An antibody Fv on a helix-turn-helix type 11 domain, round by round

The surface covered here belongs to a helix-turn-helix type 11 domain-containing protein, known from a marine sediment metagenome. Helix-turn-helix domains are best known for binding DNA. The binder is an antibody Fv, a heavy-chain and a light-chain variable domain, and it sits over a mostly helical face where small greasy residues lie beside a few charged ones. The structures and the binding outcomes below were all computed from predicted interfaces; none has been measured.

Target sequence: MVTAVGSPVIAVLADLPHILGVGRENAMTGATLAARFGHRSDRAVRLAIRQLIDEGLPVASETTAPAGFFIANTQEEVDTYAKALRARLIEDAKRRRDFLRAAKQVKHPGQLPLI

Starting design: VH: QVQLQQSGAELVKPGASVKLSCKASGYTFTSFNMYWVKQRPGQGLEWIGEIDPENGRTNFNEKFKSKATLTVDKSSSTAYMQLSSLTSEDSAVYYCTREPRFAYWGQGTLVTVSA VL: DIQMTQSPASLSVSVGETVTITCRASENVGTVLAWYQQKQGKSPQLLVYAASYLADGVPSRFSGSGSGTQYSLKINSLQSEDFGSYYCQHRFRPPVTFGGGTKLEIK

Modelled complex:
Amino acid sequence: MVTAVGSPVIAVLADLPHILGVGRENAMTGATLAARFGHRSDRAVRLAIRQLIDEGLPVASETTAPAGFFIANTQEEVDTYAKALRARLIEDAKRRRDFLRAAKQVKHPGQLPLI
Amino acid sequence: QVQLQQSGAELVKPGASVKLSCKASGYTFTSFNMYWVKQRPGQGLEWIGEIDPENGRTNFNEKFKSKATLTVDKSSSTAYMQLSSLTSEDSAVYYCTREPRFAYWGQGTLVTVSA
Amino acid sequence: DIQMTQSPASLSVSVGETVTITCRASENVGTVLAWYQQKQGKSPQLLVYAASYLADGVPSRFSGSGSGTQYSLKINSLQSEDFGSYYCQHRFRPPVTFGGGTKLEIK
């Protein structure tokens, strides 16, 4: 079998760790990172980041300026991003609970109302 | 076509400084970081550092942080590396190379430090 | 910094033989590893990226493999133009670093 041509995600994975900034002050947006690879969207960048985290590279993100992705380099940076991830988990759990409570009023199709 | 054209060989005395150039063509100079690599005769490759030509930010291998200074001139699409306080240990071929895949390398500049 | 240990340091082989060069990382590099060929007096040329993908124009007799901390470059049916030096490089965690190189000499 001939060697397969790398996918867009593999092409990004191969170089993204050395393109990323190290530390919070060197964050780069997904759009900026995607442009380095000639991509119009940041989909391949986000998929590559997920795989890099699985391999042990601590890629974090921040929404305040400078916004974007960076390699975490201090315990404070690690703790800040871990807290943000935990906050999202908590909000999703609250949303699920509230949705299920709201859905208790859903009736089975075809049931006739009682007089 | 992407090309990196480096300046010519340098013969310099110990204690002096030298400034090497790497002129880029065939791509948007400010879109990609430029890396510098040292190779002593018969030895392997060492990363010196990198520069982002858009904003002038640099990152260095700690070994070279006090030895090398990286700059760019956007108007001529040229990256520069100045080596200071030269010793015989600085006699080497120096390459510039461009991200993402480091598929494009300059031809190298030989620096010889001789009394 | 992640250290790359390359072996053998040199190798003498005949045209037509199969060669394997190995590279060990001091910690996981997540397949974010490249191989380069450098012929005498020339700049390095990229052969392999992401451990196993060939760069454009590289003959199929070259192949890369590995994961974690162990990686290999294999050259099948060695040609006379393949002699030179070979380097691995990780790109997983800054700073990028190179292996010490393998000099391939043709008998």

Residues are numbered sequentially along each chain, not by an antibody numbering scheme. On the target, I10, A14 and P17 formed a greasy strip, with the acid D15 and H18 beside it. To one side lay the basic R36 with F37; to the other lay L52, E55, G56 and L57. The heavy chain mainly covered the R36 side, where its D52 and E99 both made salt bridges to R36. The light chain covered the strip and the E55 side, and its R91 made a salt bridge to D15. In each round, edits were made to the best design so far, called the template.

Round 1 combined heavy-chain R57N with light-chain N28F. Applied to the template, the pair was predicted to disfavor binding strongly, so the template stayed as it was. Heavy-chain R57 had hydrogen-bonded to the target's N26, and light-chain N28 to E55, through both its backbone and its side chain. The model could not place either new residue reliably, so no new contacts can be read. Phenylalanine's side chain cannot hydrogen-bond, which may have cost the link to E55, but the two edits cannot be separated.

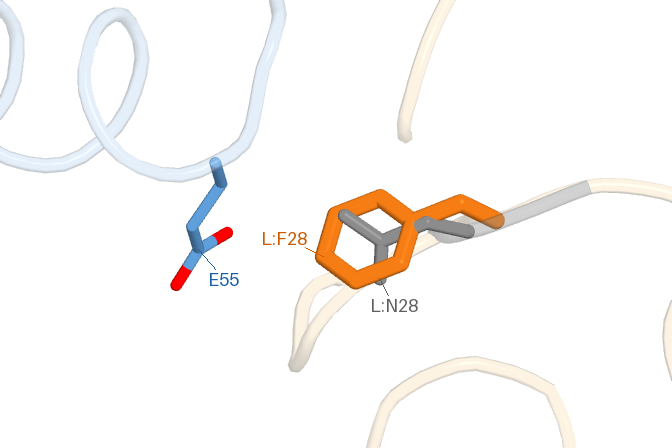
Light-chain N28F, old side chain in gray and new one in orange, with the target's E55 in blue. The close-ups each come from a single predicted structure, whose polar contacts are dashed; some don't hold up in repeat predictions, and the text doesn't count them.

Round 2 made one edit, heavy-chain R101M. For binding to the target, it was predicted to be beneficial, and it was carried into the template. R101 had only grazed the target's A11 and D15. M101 packed against A14 and D15, and its backbone hydrogen-bonded to D15. The gain came despite losses elsewhere, including the D52 salt bridge to R36 and the R57 hydrogen bond to N26. A likely reason is that methionine, greasy and uncharged, suits the target's alanines better than arginine does.

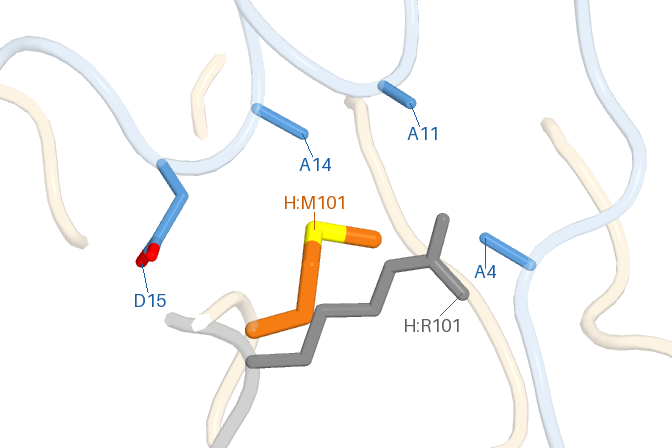
Heavy-chain R101M beside the target's A4, A11, A14 and D15.

Round 3 paired heavy-chain S31L with light-chain N28R. With both in place, the association of this binder with the target seemed, by prediction, to deteriorate, and the template was kept. S31 had no steady contact in this template, and L31 only grazed R36. N28 had hydrogen-bonded to the backbone of E55; R28 held no steady contact at all, despite a charge opposite to that of E55. The lost hydrogen bond may have contributed, though heavy-chain E99 also lost its packing on R36, and the pair was not split.

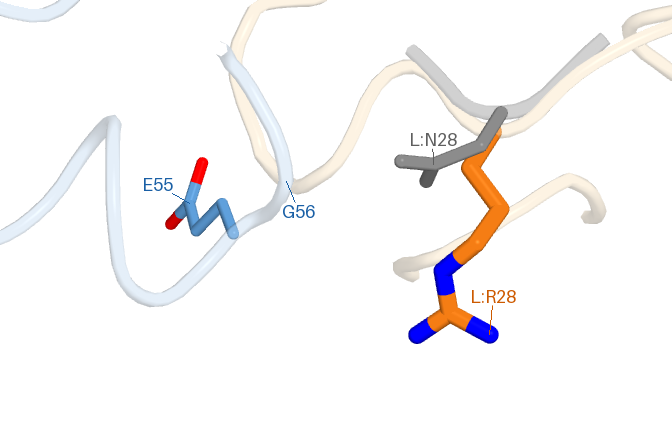
Light-chain N28R near the target's E55 and G56.

Round 4 brought heavy-chain Y35N and E99F together. Once both were in the sequence, affinity was expected to be higher, and both were carried forward. Y35 had packed on H18, whereas N35 hydrogen-bonded to it. E99 had packed on R36 and made a salt bridge to it; F99 gave up that charge pairing and packed across D15, H18, I19, R36 and F37. Heavy-chain D52 regained its salt bridge to R36. The broad contact of a large aromatic ring may explain the gain, but this round alone cannot credit either edit.

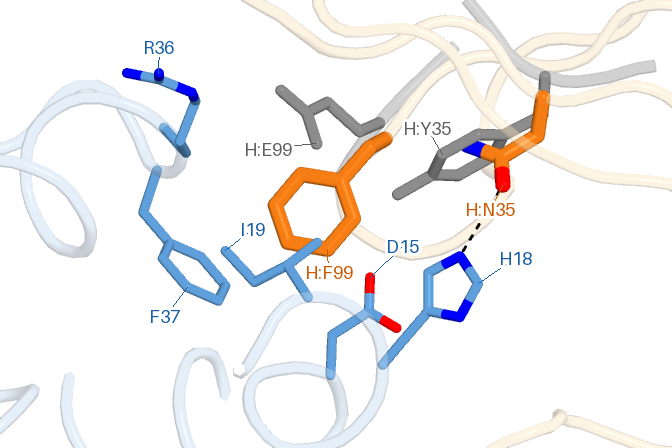
Heavy-chain Y35N and E99F among the target's D15, H18, I19, R36 and F37.

Round 5 joined heavy-chain M101K to light-chain V96T. Applied to the template, they were predicted to disfavor binding, and neither was kept. K101 retained the backbone hydrogen bond to D15 but lost the packing on A14. T96 still packed on H18, as V96 had. The likelier cause is therefore the charged lysine beside small greasy residues, which agrees with methionine having done better than arginine here.

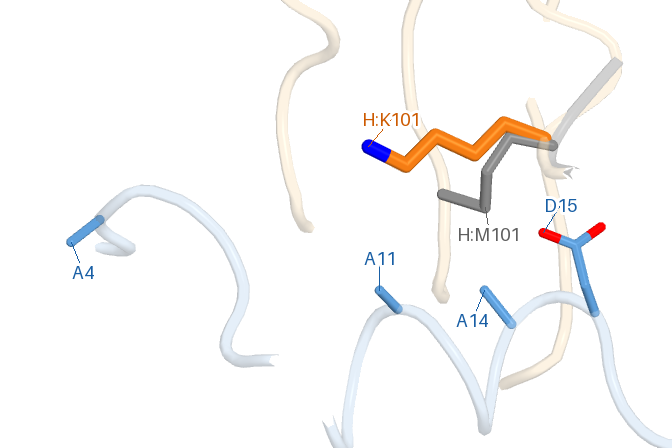
Heavy-chain M101K beside the target's A4, A11, A14 and D15.

Round 6 put heavy-chain F99V together with light-chain D56Q. For binding to the target, the pair was predicted to be strongly detrimental, and the template did not change. F99 had packed on five target residues; V99 merely grazed D15 and H18. Q56 kept the hydrogen bond that D56 had made to T3 and packed on T3 as well. Valine's smaller side chain, too short to fill the space the ring had filled, is the more probable cause, although the edits were not tested apart.

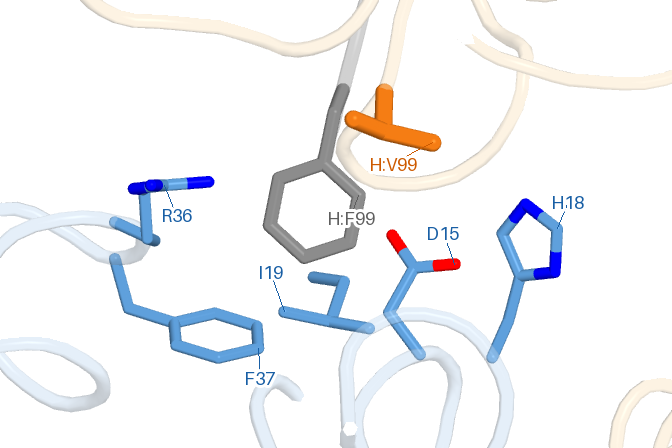
Heavy-chain F99V among the target's D15, H18, I19, R36 and F37.

Round 7 changed two heavy-chain residues, S31D and D52E. With them, the association of this binder with the target seemed, by prediction, to deteriorate badly, and the template was retained. S31 had lightly touched A35 and R36, while D52 had held a salt bridge to R36. Neither new residue could be placed with confidence. Both are acids near a basic residue, so charge alone does not explain the result, and the contacts offer no other answer.

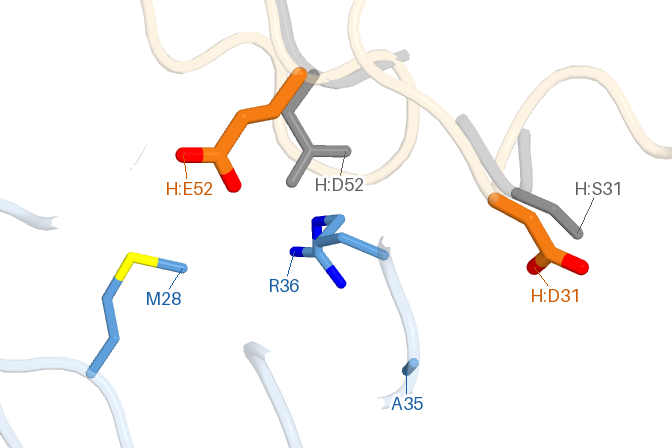
Heavy-chain S31D and D52E laid onto the earlier design's pose, near the target's M28, A35 and R36.

Round 8 combined heavy-chain F99E with light-chain V96I. Once both were in the sequence, affinity was expected to be lower, so the template stood. E99 restored a salt bridge to R36, but it lost the wide packing of F99 and set a negative charge near the target's D15, also negative. I96 packed on H18 just as V96 had. Repulsion from D15 and the lost aromatic packing may together have outweighed the salt bridge.

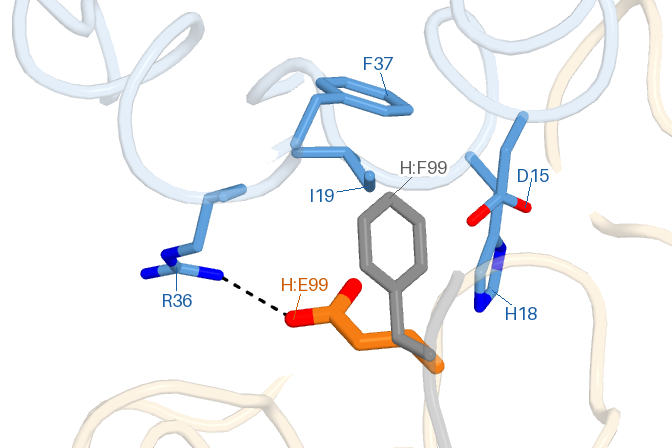
Heavy-chain F99E among the target's D15, H18, I19, R36 and F37.

Round 9 tried heavy-chain P100V with light-chain R93M. Applied to the template, the two were predicted to disfavor binding strongly, and neither was adopted. P100 had packed on F37 and light-chain R93 on L57. Neither replacement had a trustworthy position in the model. Valine is greasy too, so losing polarity match is not the issue at P100; losing proline's rigid ring might be, but the R93M edit clouds the reading.

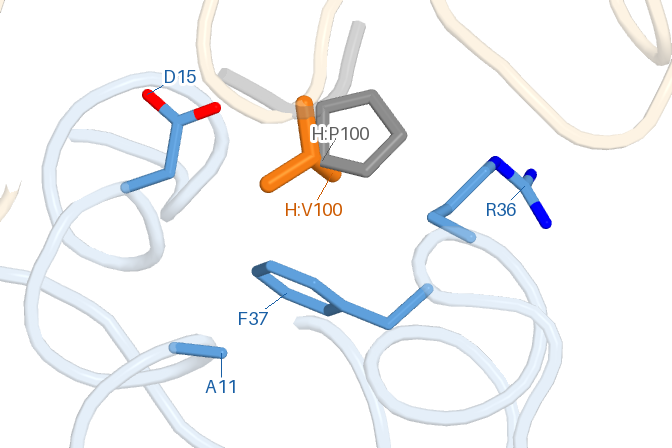
Heavy-chain P100V laid onto the earlier design's pose, with the target's A11, D15, R36 and F37.

Round 10 carried heavy-chain P100R alone. For binding to the target, it was predicted to be strongly detrimental, and the template kept its proline. P100 had packed on F37, and the model gave no dependable placement for R100. Here the loss belongs to this position alone. Arginine, like valine, lacks proline's rigid ring, and it also brings a long charged chain to a greasy contact; either could be responsible.

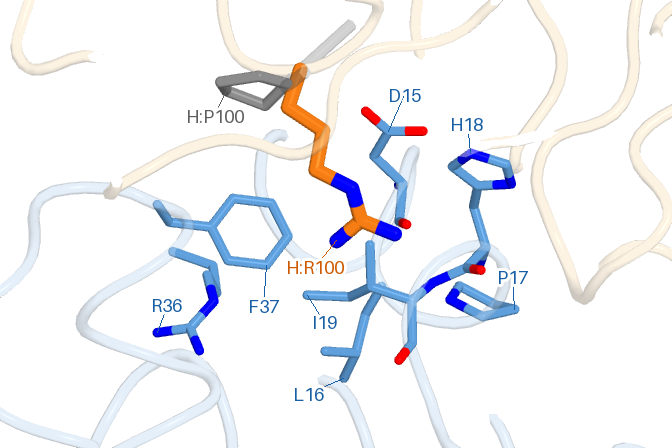
Heavy-chain P100R laid onto the earlier design's pose, around the target's D15, L16, P17, H18, I19, R36 and F37.

Round 11 made light-chain V96I by itself. With it, the association of this binder with the target seemed, by prediction, to hold about level, and the template remained unchanged. Both V96 and I96 packed on H18, as might be expected of two greasy side chains of similar size. This also sheds light on round 8: since V96I alone cost little, the loss there most likely came from F99E.

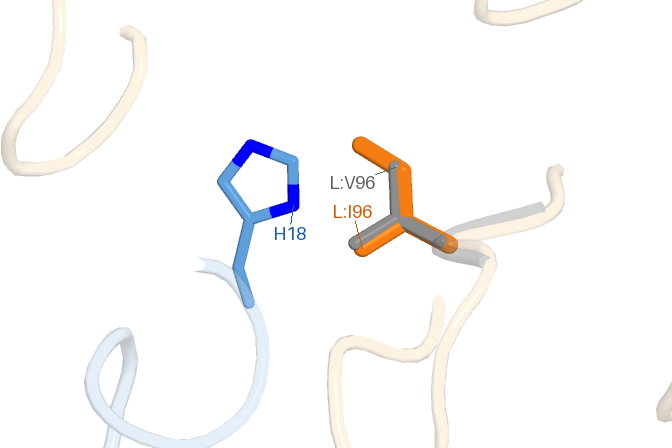
Light-chain V96I against the target's H18.

Round 12 put two light-chain edits together, G30R and R93A. Once they were in the sequence, affinity was expected to be far lower, and the template was left alone. G30 had only brushed E55, and R93 had packed on L57. The model settled on no reliable position for either replacement. Alanine's short side chain may have given up the contact with L57, but the share owed to G30R is unknown.

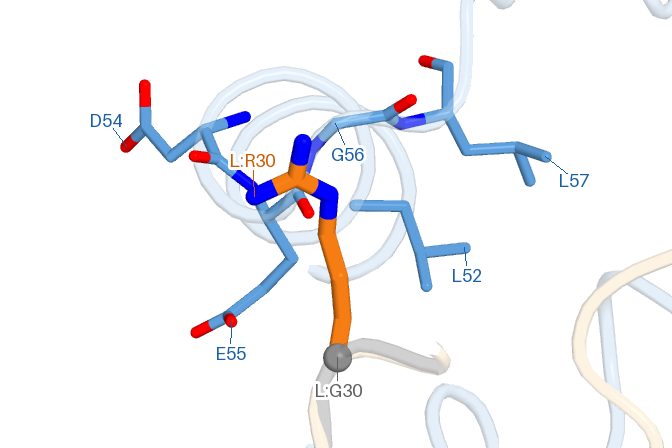
Light-chain G30R laid onto the earlier design's pose, near the target's L52, D54, E55, G56 and L57.

Round 13 paired light-chain G30N with light-chain Y49R. Applied to the template, they were predicted to disfavor binding strongly, and both were dropped. Y49 had packed on A4, I10 and A14 and hydrogen-bonded to the backbone of V5. Neither N30 nor R49 could be positioned with any certainty. A charged arginine in place of an aromatic ring suits that greasy patch poorly, which may explain much of the loss, though G30N was not ruled out.

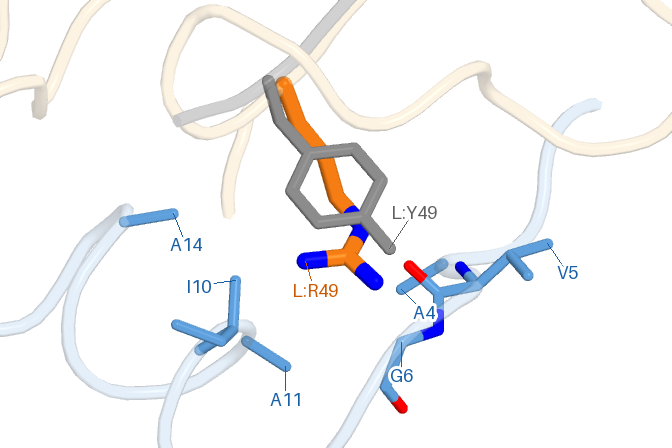
Light-chain Y49R laid onto the earlier design's pose, with the target's A4, V5, G6, I10, A11 and A14.

Round 14 matched heavy-chain D52L with light-chain A55K. For binding to the target, the pair was predicted to be detrimental, and the template was kept. D52 had made a salt bridge to R36; L52 could only pack on it. Position 55 had no steady contact before or after. Light-chain R93 also lost its packing on L57. The missing negative charge opposite R36 is a plausible cause, not a proven one.

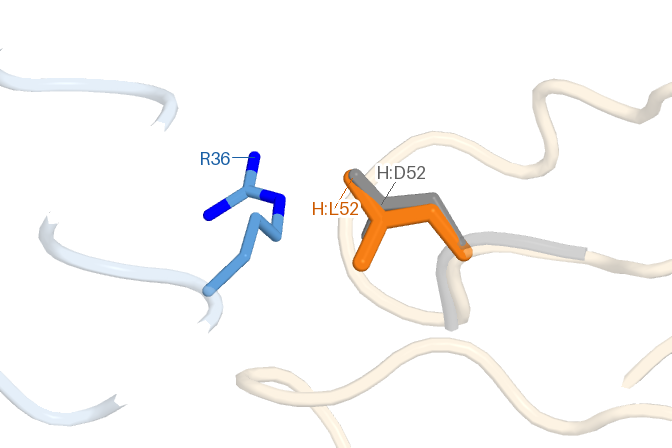
Heavy-chain D52L facing the target's R36.

Round 15 combined heavy-chain N35Y with light-chain A50L. With both, the association of this binder with the target seemed, by prediction, to improve, and they entered the template. N35 had hydrogen-bonded to H18; Y35, the residue the starting design had there, hydrogen-bonded to both H18 and R36. A50 had grazed I10 and A14, while L50 packed on I10, L13 and A14. Heavy-chain E50 formed a salt bridge to R36 as D52 lost its own. Leucine's larger greasy side chain fits this patch well, but the edits were not separated.

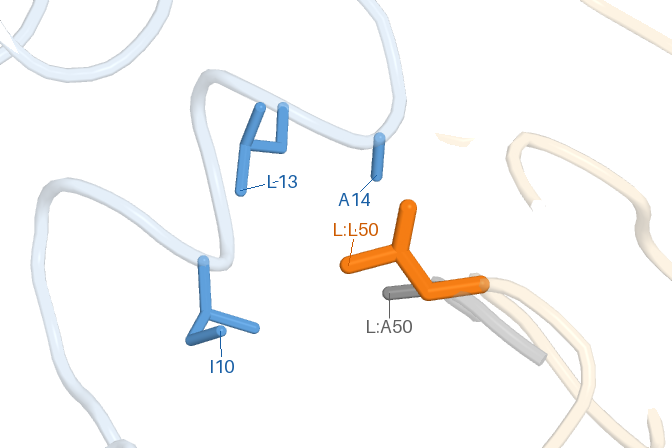
Light-chain A50L against the target's I10, L13 and A14.

That design is the overall best, predicted to bind far better than the starting one. It differs from the start by heavy-chain E99F and R101M and light-chain A50L, with heavy-chain Y35 back in place.

Final design: VH: QVQLQQSGAELVKPGASVKLSCKASGYTFTSFNMYWVKQRPGQGLEWIGEIDPENGRTNFNEKFKSKATLTVDKSSSTAYMQLSSLTSEDSAVYYCTRFPMFAYWGQGTLVTVSA VL: DIQMTQSPASLSVSVGETVTITCRASENVGTVLAWYQQKQGKSPQLLVYLASYLADGVPSRFSGSGSGTQYSLKINSLQSEDFGSYYCQHRFRPPVTFGGGTKLEIK

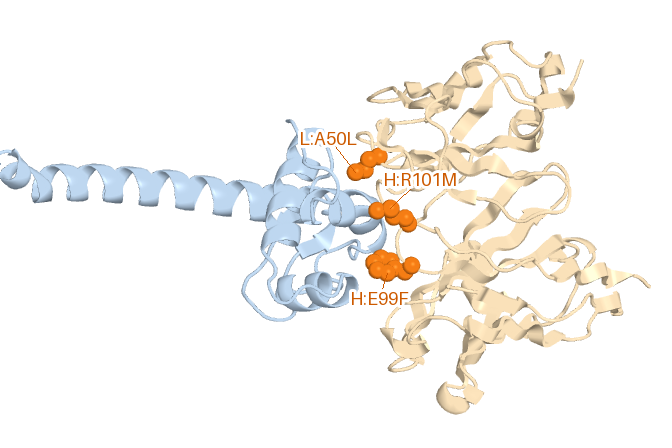
The whole final complex, target in pale blue and binder in pale orange, with heavy-chain F99 and M101 and light-chain L50 as orange spheres.

What, then, do the predictions favor against this target? Around R36 and F37, they favor a large aromatic side chain at heavy-chain position 99. Valine and glutamate both fared worse there, and the glutamate result is the clearer of the two because its partner edit proved neutral alone. R36 also calls for a negative charge nearby, supplied in the final model by heavy-chain E50. The D52 salt bridge came and went as designs improved, so it does not look essential, yet both replacements of D52 accompanied losses. Heavy-chain P100 is best left alone.

Along the strip of I10, L13 and A14, the predictions favor uncharged, greasy side chains: methionine at heavy-chain position 101, where arginine and lysine did less well, and probably leucine at light-chain position 50. Light-chain Y49 is better not exchanged for arginine, with some doubt since G30N came with it. At H18, light-chain position 96 accepts valine or isoleucine equally, and heavy-chain Y35 can reach both H18 and R36. Light-chain R91 pairs with D15 in the final model, though no edit tested it.

Near E55, light-chain N28 seems worth keeping for its hydrogen bond, since both replacements came with losses, each alongside another edit. Changes at light-chain G30 and R93 and at heavy-chain S31 also went with losses, but always in company, so caution there is a precaution and not a rule.